Designing a minibinder against a Sessilibacter corallicola nucleotidyltransferase family protein

Target sequence: MSSSSASADLTNSCLVNPDIANLVARKLPEVRDLCIRFRVQELYLFGSAVDGRFSNETSDVDFLVDFGCLEPLLLDEYWLKLWLALQSVYARPVDLVLKKNATDPGFKRYLELYKVSVFNHSEAG

Starting binder sequence: ESRRARIIRKYKRIFREAIEEQFPPDEADELMREVDEVFDYIERVVKDPEKLEEILAKGEEFLSQPLTKKQLYYLLIFLVRRAEAAQ

Co-folded model of the target and the binder:
Amino acid sequence: MSSSSASADLTNSCLVNPDIANLVARKLPEVRDLCIRFRVQELYLFGSAVDGRFSNETSDVDFLVDFGCLEPLLLDEYWLKLWLALQSVYARPVDLVLKKNATDPGFKRYLELYKVSVFNHSEAG
Amino acid sequence: ESRRARIIRKYKRIFREAIEEQFPPDEADELMREVDEVFDYIERVVKDPEKLEEILAKGEEFLSQPLTKKQLYYLLIFLVRRAEAAQ
Repeated sequence: MSSSSASADLTNSCLVNPDIANLVARKLPEVRDLCIRFRVQELYLFGSAVDGRFSNETSDVDFLVDFGCLEPLLLDEYWLKLWLALQSVYARPVDLVLKKNATDPGFKRYLELYKVSVFNHSEAG
Repeated sequence: ESRRARIIRKYKRIFREAIEEQFPPDEADELMREVDEVFDYIERVVKDPEKLEEILAKGEEFLSQPLTKKQLYYLLIFLVRRAEAAQ
């Protein structure tokens, strides 16, 4: 099950910050509902929460999102709505990066190494 | 006053009230100058009053919770894109 699998990924990764992993895991049902509502294909956690950088205090939660093949105006709307909703769910600043905008090769390599799946529409079905 | 002018005045007030609630006066004035410029542009592009109100009402939906300055700028960009698509 995607929700259970995402929780296990977060808690089993040796690079994930435990405080952030617990925060993210507690809200996975809400995040899953948001992803379904806004037609998210994939959602990933990245940044200091998962990449082994020693920051026990981070105010931001960084997400990478792929909406797949949404109509451009709907994608704009859903990206902004999802961004605001995640910020409300976690009661802290959130960055929400569109996967299609993550074109820098160095950043792509970073994401490949460190990103942690939070939602995948294919696995939810 | 034309229907489009009345719609623009209504939604400028809605945006001003939301912005003044969230930001210090100097910052709110700066942000409202940006809102005014964007709304003036949208009024020039969207001649149908019903479409104009539809676009601006969609923007109002995002004001139900606090926005950062960055999120407000992306909201304005979103509104411009909808206005241009309505041409």

Every structure and every effect on binding described here is a computed prediction, not a measurement.

How does the binder fare with Q71M+R81V? Its Q71 rests against target W83 and L84 and hydrogen-bonds to Q87, while its R81 forms a salt bridge with target D76. The calculation strongly disfavors this candidate and finds no reliable binding mode. Both replacements remove polar groups that had partners, but their effects cannot be separated.

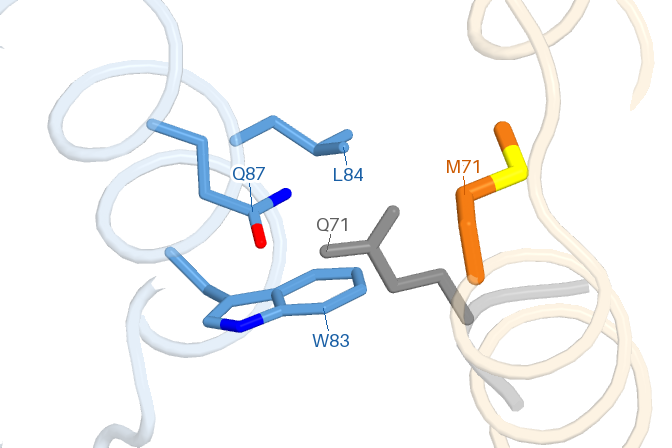
Binder Q71M beside target W83, L84 and Q87, with the old side chain gray, the new one orange and target residues blue. Each close-up shows one of several predicted models, with close polar atoms joined by dashes; some don't hold up in repeat predictions, and the text doesn't count them.

What follows from Q71E+Y74K? Binder Q71 meets target W83, L84 and Q87, and Y74, on the same fourth helix, lies against target W79 and W83. The pair is disfavored. E71 and K74 keep the same partners, including the hydrogen bond, so the cost may come from placing charges against largely nonpolar side chains.

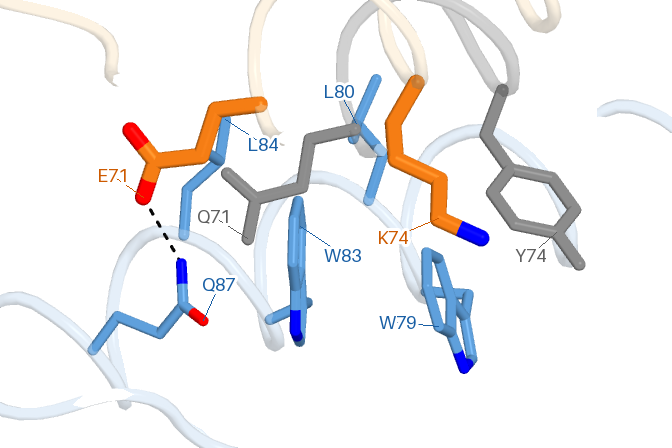
Q71E+Y74K with target W79, L80, W83, L84 and Q87.

What about K58Y+E61R+F62W+Y74M? On the binder's third helix, K58 pairs with target E77, E61 pairs with target K81, and F62 contacts target L80, K81 and L84. Y74 meets the target's tryptophans. This candidate is heavily disfavored, with no dependable placement. Removing complementary charges could be responsible, as could reshaping the aromatic residues.

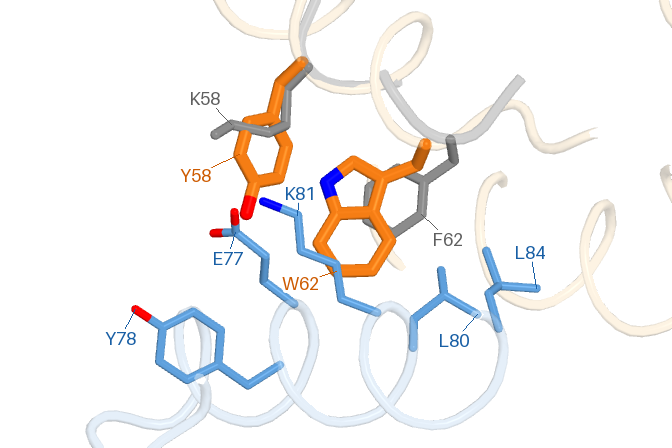
F62W and K58Y overlaid on the baseline pose, near target E77, L80, K81 and L84.

Where does T68S+K70F+Q71M+Y74L lead? Binder T68, in the loop before the fourth helix, grazes target Q87, while K70, Q71 and Y74 all lean on target W83. The calculation disfavors it by a wide margin and cannot settle on a complex. Adding hydrophobic residues around W83 seems not to be enough in itself.

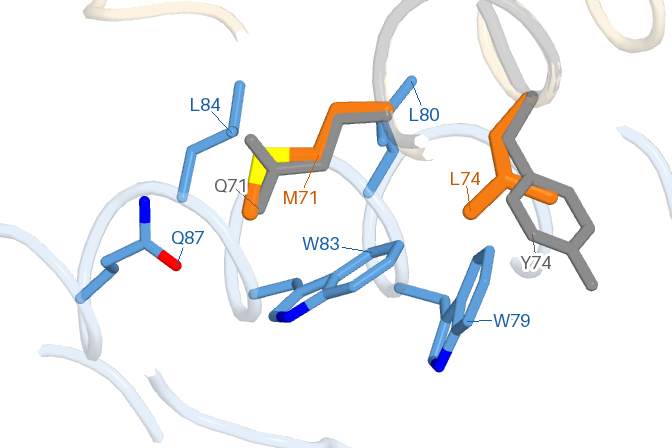
Q71M and Y74L overlaid on the baseline pose, near target W79, W83, L84 and Q87.

How is F62V+F78D judged? Binder F62 covers target L80, K81 and L84, and F78 lies against target D76 and E77. The result is strongly disfavored, and the binder's position is uncertain. Valine offers much less packing surface, and aspartate would bring negative charge to an acidic patch, so either could be at fault.

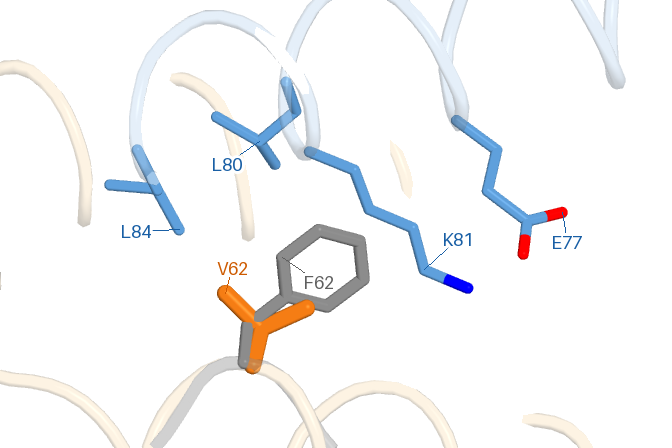
F62V overlaid on the baseline pose, near target E77, L80, K81 and L84.

What happens with K58R+F62Y? Binder K58 packs against and forms a salt bridge with target E77, and F62 sits on target L80, K81 and L84. Although both mutations are conservative, the calculation disfavors the pair. R58 keeps the bridge but not the packing, Y62 keeps its neighbors, and binder E61 loses its bridge to target K81. This patch may be sensitive to small changes in shape.

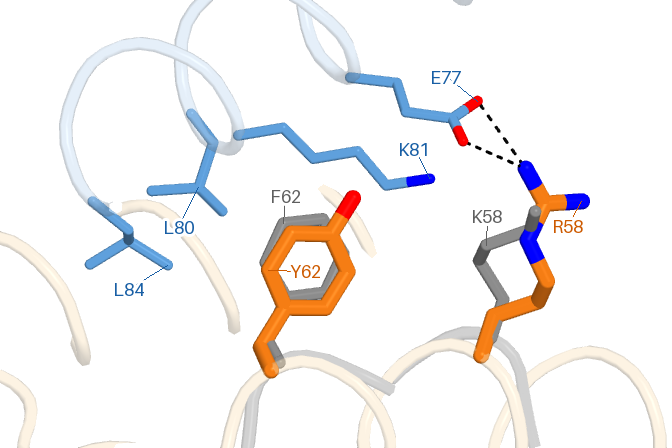
F62Y and K58R with target E77, L80, K81 and L84.

What is the effect of F39L+Q71H? Binder F39, in the second helix, has no lasting target contact, whereas Q71 touches target W83 and L84 and hydrogen-bonds to Q87. The calculation is about indifferent, and the baseline, the best design so far, remains the starting sequence. H71 keeps the packing without the hydrogen bond, which suggests that bond is dispensable here. Binder E61 and L67 also lose their target contacts.

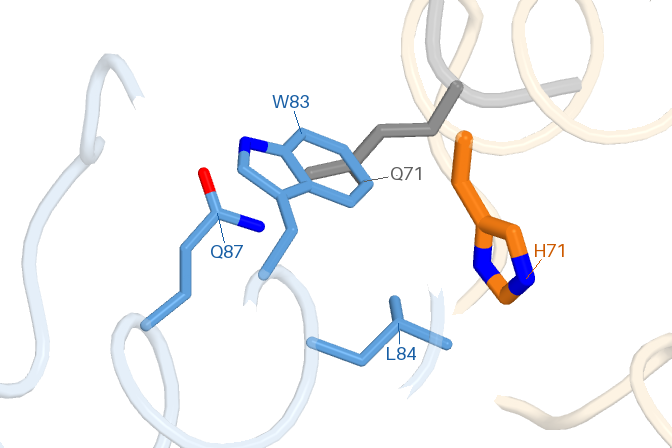
Q71H with target W83, L84 and Q87.

How does Q65K+L75A+F78T+R82H compare? Binder Q65, in the loop, touches target L84 and hydrogen-bonds to its backbone. L75 meets target L80, F78 meets D76 and E77, and R82 bridges to E77. The candidate is sharply disfavored, yielding no trustworthy complex. Shrinking L75 and F78 together plausibly hollows out the interface, though the other mutations may contribute.

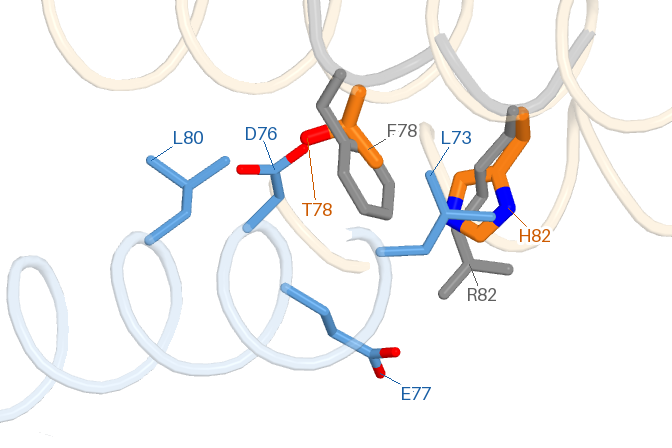
F78T and R82H overlaid on the baseline pose, near target L73, D76, E77 and L80.

What comes of E61P+Q65N+L67A+Q71V? Binder E61 pairs with target K81, and Q65, L67 and Q71 surround target L84. The calculation strongly disfavors the set and gives no convincing arrangement. Proline may distort the third helix, while the shorter side chains could leave L84 poorly covered.

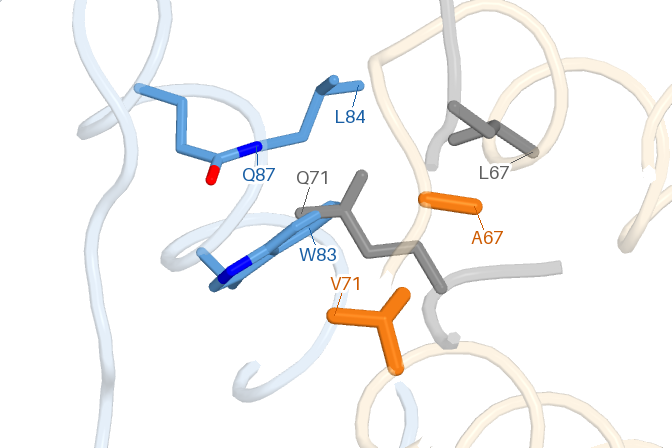
Q71V and L67A with target W83, L84 and Q87.

What does E61W+L67F do? Binder E61 bridges to target K81 while lying near the like-charged E77, and L67 rests on target L84. This pair is heavily disfavored, with no reliable placement. Crowding by the large rings is one possible cause, and loss of the charge pair is another.

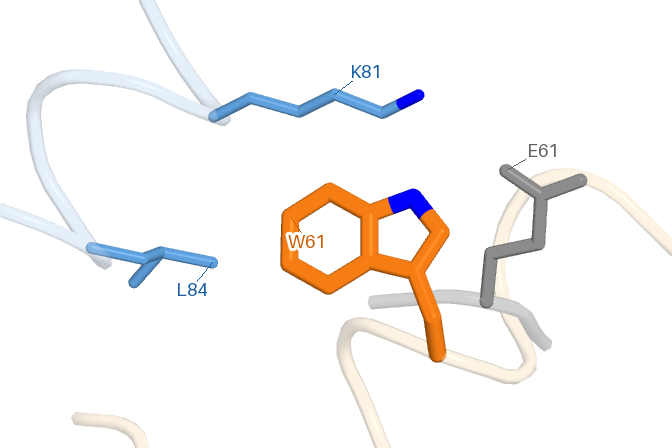
E61W overlaid on the baseline pose, near target K81 and L84.

How does V38A+Q65Y turn out? Binder V38, in the second helix, makes no steady target contact, and Q65 meets both the side chain and backbone of target L84. The calculation favors this candidate, which becomes the baseline. Y65 gives up the hydrogen bond but spreads across target L84 and A85. A ring plausibly suits that nonpolar surface, although A38, still without target contact, could help indirectly.

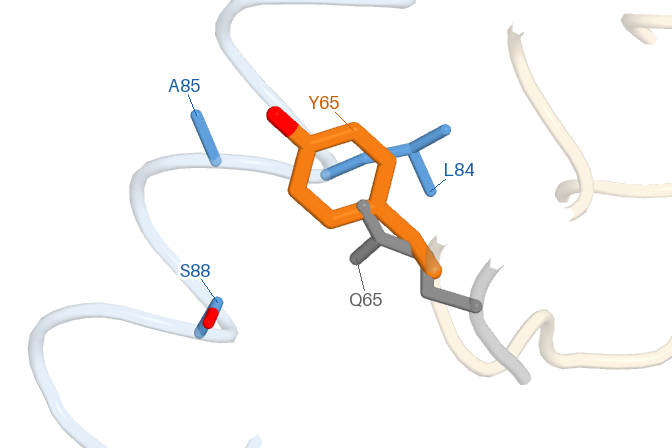
Q65Y with target L84, A85 and S88.

What is the verdict on F78V+R81E? Binder F78 lies against target D76 and E77, and R81 bridges to D76. The pair is neither favored nor disfavored to any clear degree, and is not kept. V78 retains only D76, and E81 sets a negative charge near that same aspartate. The contacts do not explain this tolerance, but they suggest the salt bridge is not essential.

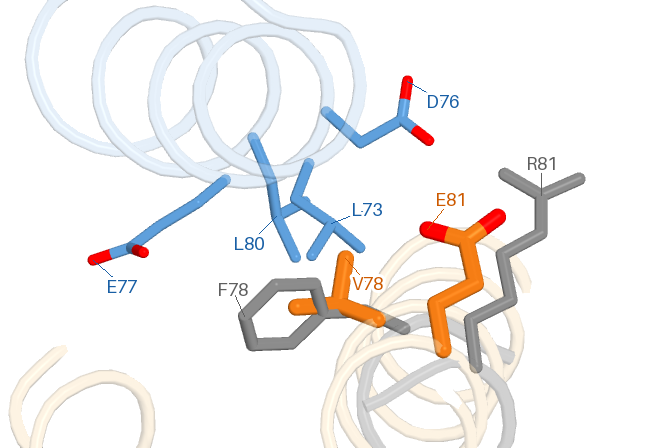
F78V+R81E with target L73, D76, E77 and L80.

Where does Y65Q+R81K stand? Binder Y65 covers target L84 and A85, and R81 pairs with target D76. This candidate is favored and becomes the baseline. Q65 regains its hydrogen bond to the L84 backbone, and binder K81 preserves the bridge to D76. Since the candidate differs from the start only by V38A+R81K, the improvement accumulated so far does not require tyrosine at 65. Lysine may fit better than arginine, but this step does not isolate it.

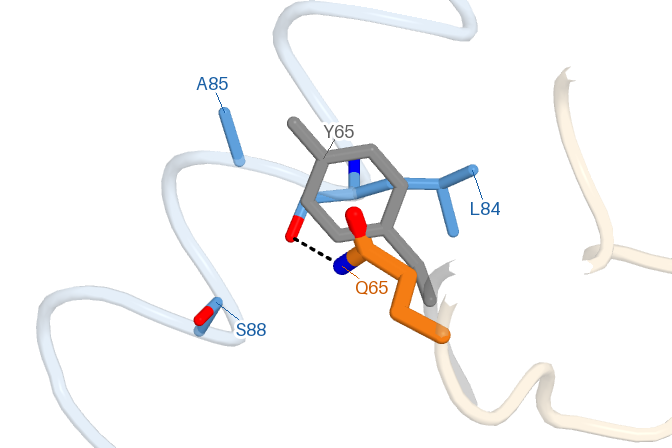
Y65Q with target L84, A85 and S88.

What results from K58N+E61D+Q65M+Y74L? Binder K58 and E61 pair with target E77 and K81 respectively, Q65 meets target L84, and Y74 meets W79 and W83. The calculation strongly disfavors it, leaving the binding mode unresolved. Asparagine lacks the charge, aspartate has less reach, and leucine lacks a ring, so several contacts may weaken at once.

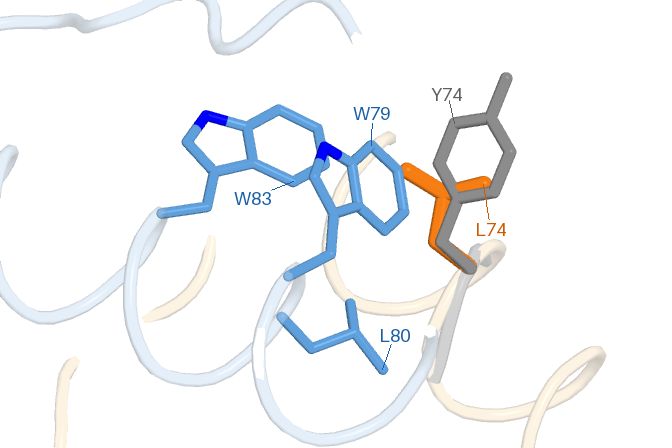
Y74L overlaid on the baseline pose, near target W79, L80 and W83.

How does the calculation treat K58Q+Q65R+Y74F+F78L? Binder K58 bridges to target E77, Q65 hydrogen-bonds to target L84, Y74 meets W79 and W83, and F78 now touches L80 as well as D76 and E77. The candidate is disfavored by a large margin. R65 packs against L84 and A85 and hydrogen-bonds to target S88, and F74 keeps both tryptophans. Binder Q71 also gains target L80, and binder K81 gains L73. However, Q58 loses steady contact and L78 retains only E77, losses that may outweigh the additions.

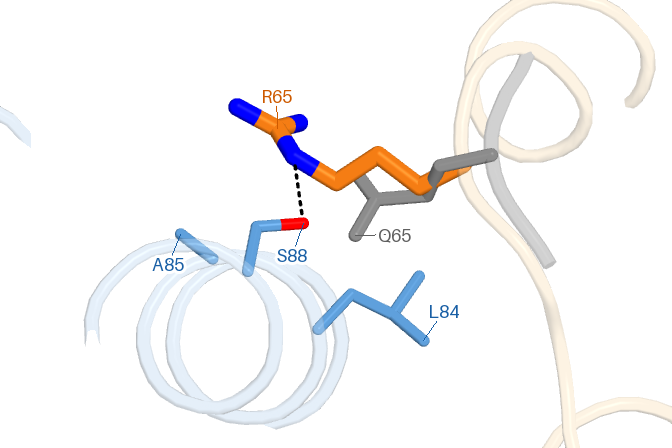
Q65R with target L84, A85 and S88.

What changes with P24S+Q71I? Binder P24 sits in a loop without steady target contact, and Q71 meets target W83, L84 and Q87. The pair is strongly disfavored. I71 keeps W83 and L84 but cannot hydrogen-bond to Q87. Binder Q65 loses its backbone hydrogen bond and L67 leaves target L84, while binder A85 gains target L73. Because H71 was tolerated despite also losing the Q87 bond and L67 contact, isoleucine's branched shape or an indirect effect of S24 seems a likelier cause.

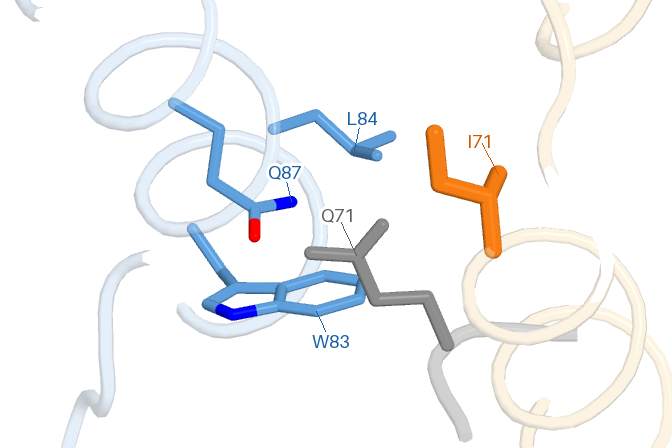
Q71I with target W83, L84 and Q87.

What should be expected of Q65Y+L67M+T68I+R82M? Binder Q65 and L67 contact target L84, T68 brushes Q87, and R82 in this baseline rests on target L73. The calculation favors the set, making it the baseline. Y65 covers L84 and A85, M67 keeps L84, I68 has no steady contact, and M82 only skims L73. Elsewhere, binder F62 gains target E77, Y74 gains L80, and F78 gains L73. The aromatic residues may be seating more closely, though no single mutation can take the credit.

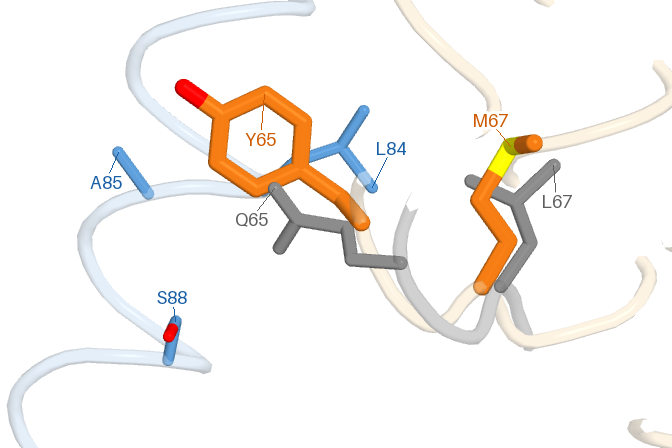
Q65Y and L67M with target L84, A85 and S88.

How does F62Q+L75W+K81Y+A85I perform? Binder F62 contacts target E77, L80, K81 and L84, and L75 meets L80. The binder's own K81 bridges to target D76, and its A85 grazes L73. This candidate is heavily disfavored, and no credible complex emerges. Removing one ring near L80 while forcing in a larger one may spoil the fit, and the salt bridge is also forfeited.

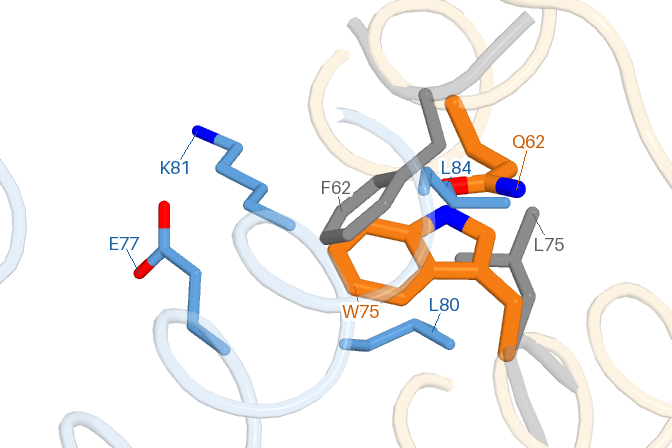
F62Q and L75W overlaid on the baseline pose, near target E77, L80, K81 and L84.

What does Y65R+K70I bring? Binder Y65 lies over target L84 and A85, and K70 rests on target W83. The calculation disfavors the pair. R65 keeps the same partners, but I70 hardly reaches W83, and binder F62 and Y74 lose their added contacts with target E77 and L80. Lysine's long chain may follow the tryptophan better than isoleucine does, or arginine may suit the nonpolar patch less than tyrosine.

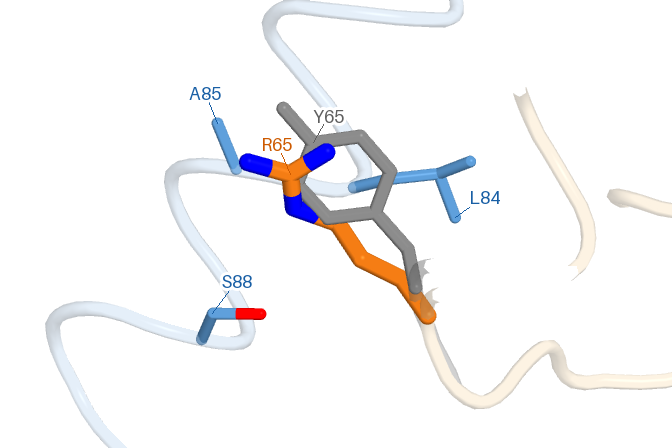
Y65R with target L84, A85 and S88.

The best design overall carries V38A+Q65Y+L67M+T68I+R81K+R82M. The calculation favors it far above the start and predicts its interface with confidence.

Final binder sequence: ESRRARIIRKYKRIFREAIEEQFPPDEADELMREVDEAFDYIERVVKDPEKLEEILAKGEEFLSYPMIKKQLYYLLIFLVKMAEAAQ

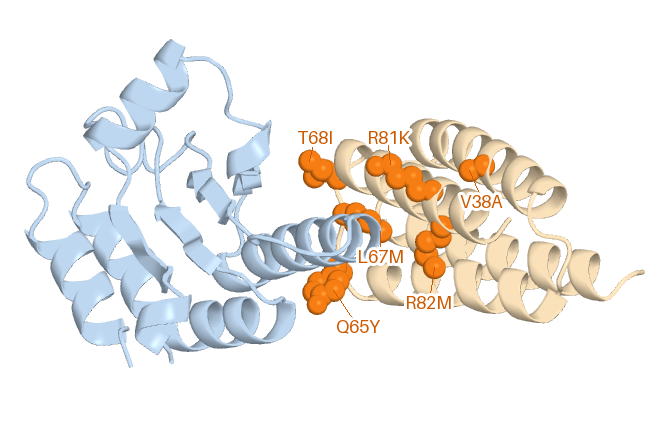
The whole final complex, with the target pale blue, the binder pale orange and side chains that differ from the start as orange spheres.

The predictions favor a binder that covers the target's helical patch of W79, L80, W83 and L84 with well-fitted side chains. Binder F62, Y74 and L75 supply aromatic and aliphatic packing, and every candidate altering one of them is disfavored, though always with other mutations present. Position 70 does well with lysine along W83, and position 71 with glutamine or, in one pairing, histidine. In the loop, tyrosine or glutamine at 65 and methionine or leucine at 67 suit target L84.

Around this center, the predictions favor binder K58 opposite target E77 and binder E61 opposite target K81. The best design also has F78 over target L73, D76 and E77 and binder K81 paired with D76, though these positions appear more forgiving. The patterns to avoid are those recurring in disfavored candidates: purely nonpolar replacements at 71, changes to the charged residues at 58 and 61, and shrinking or enlarging several central side chains at once.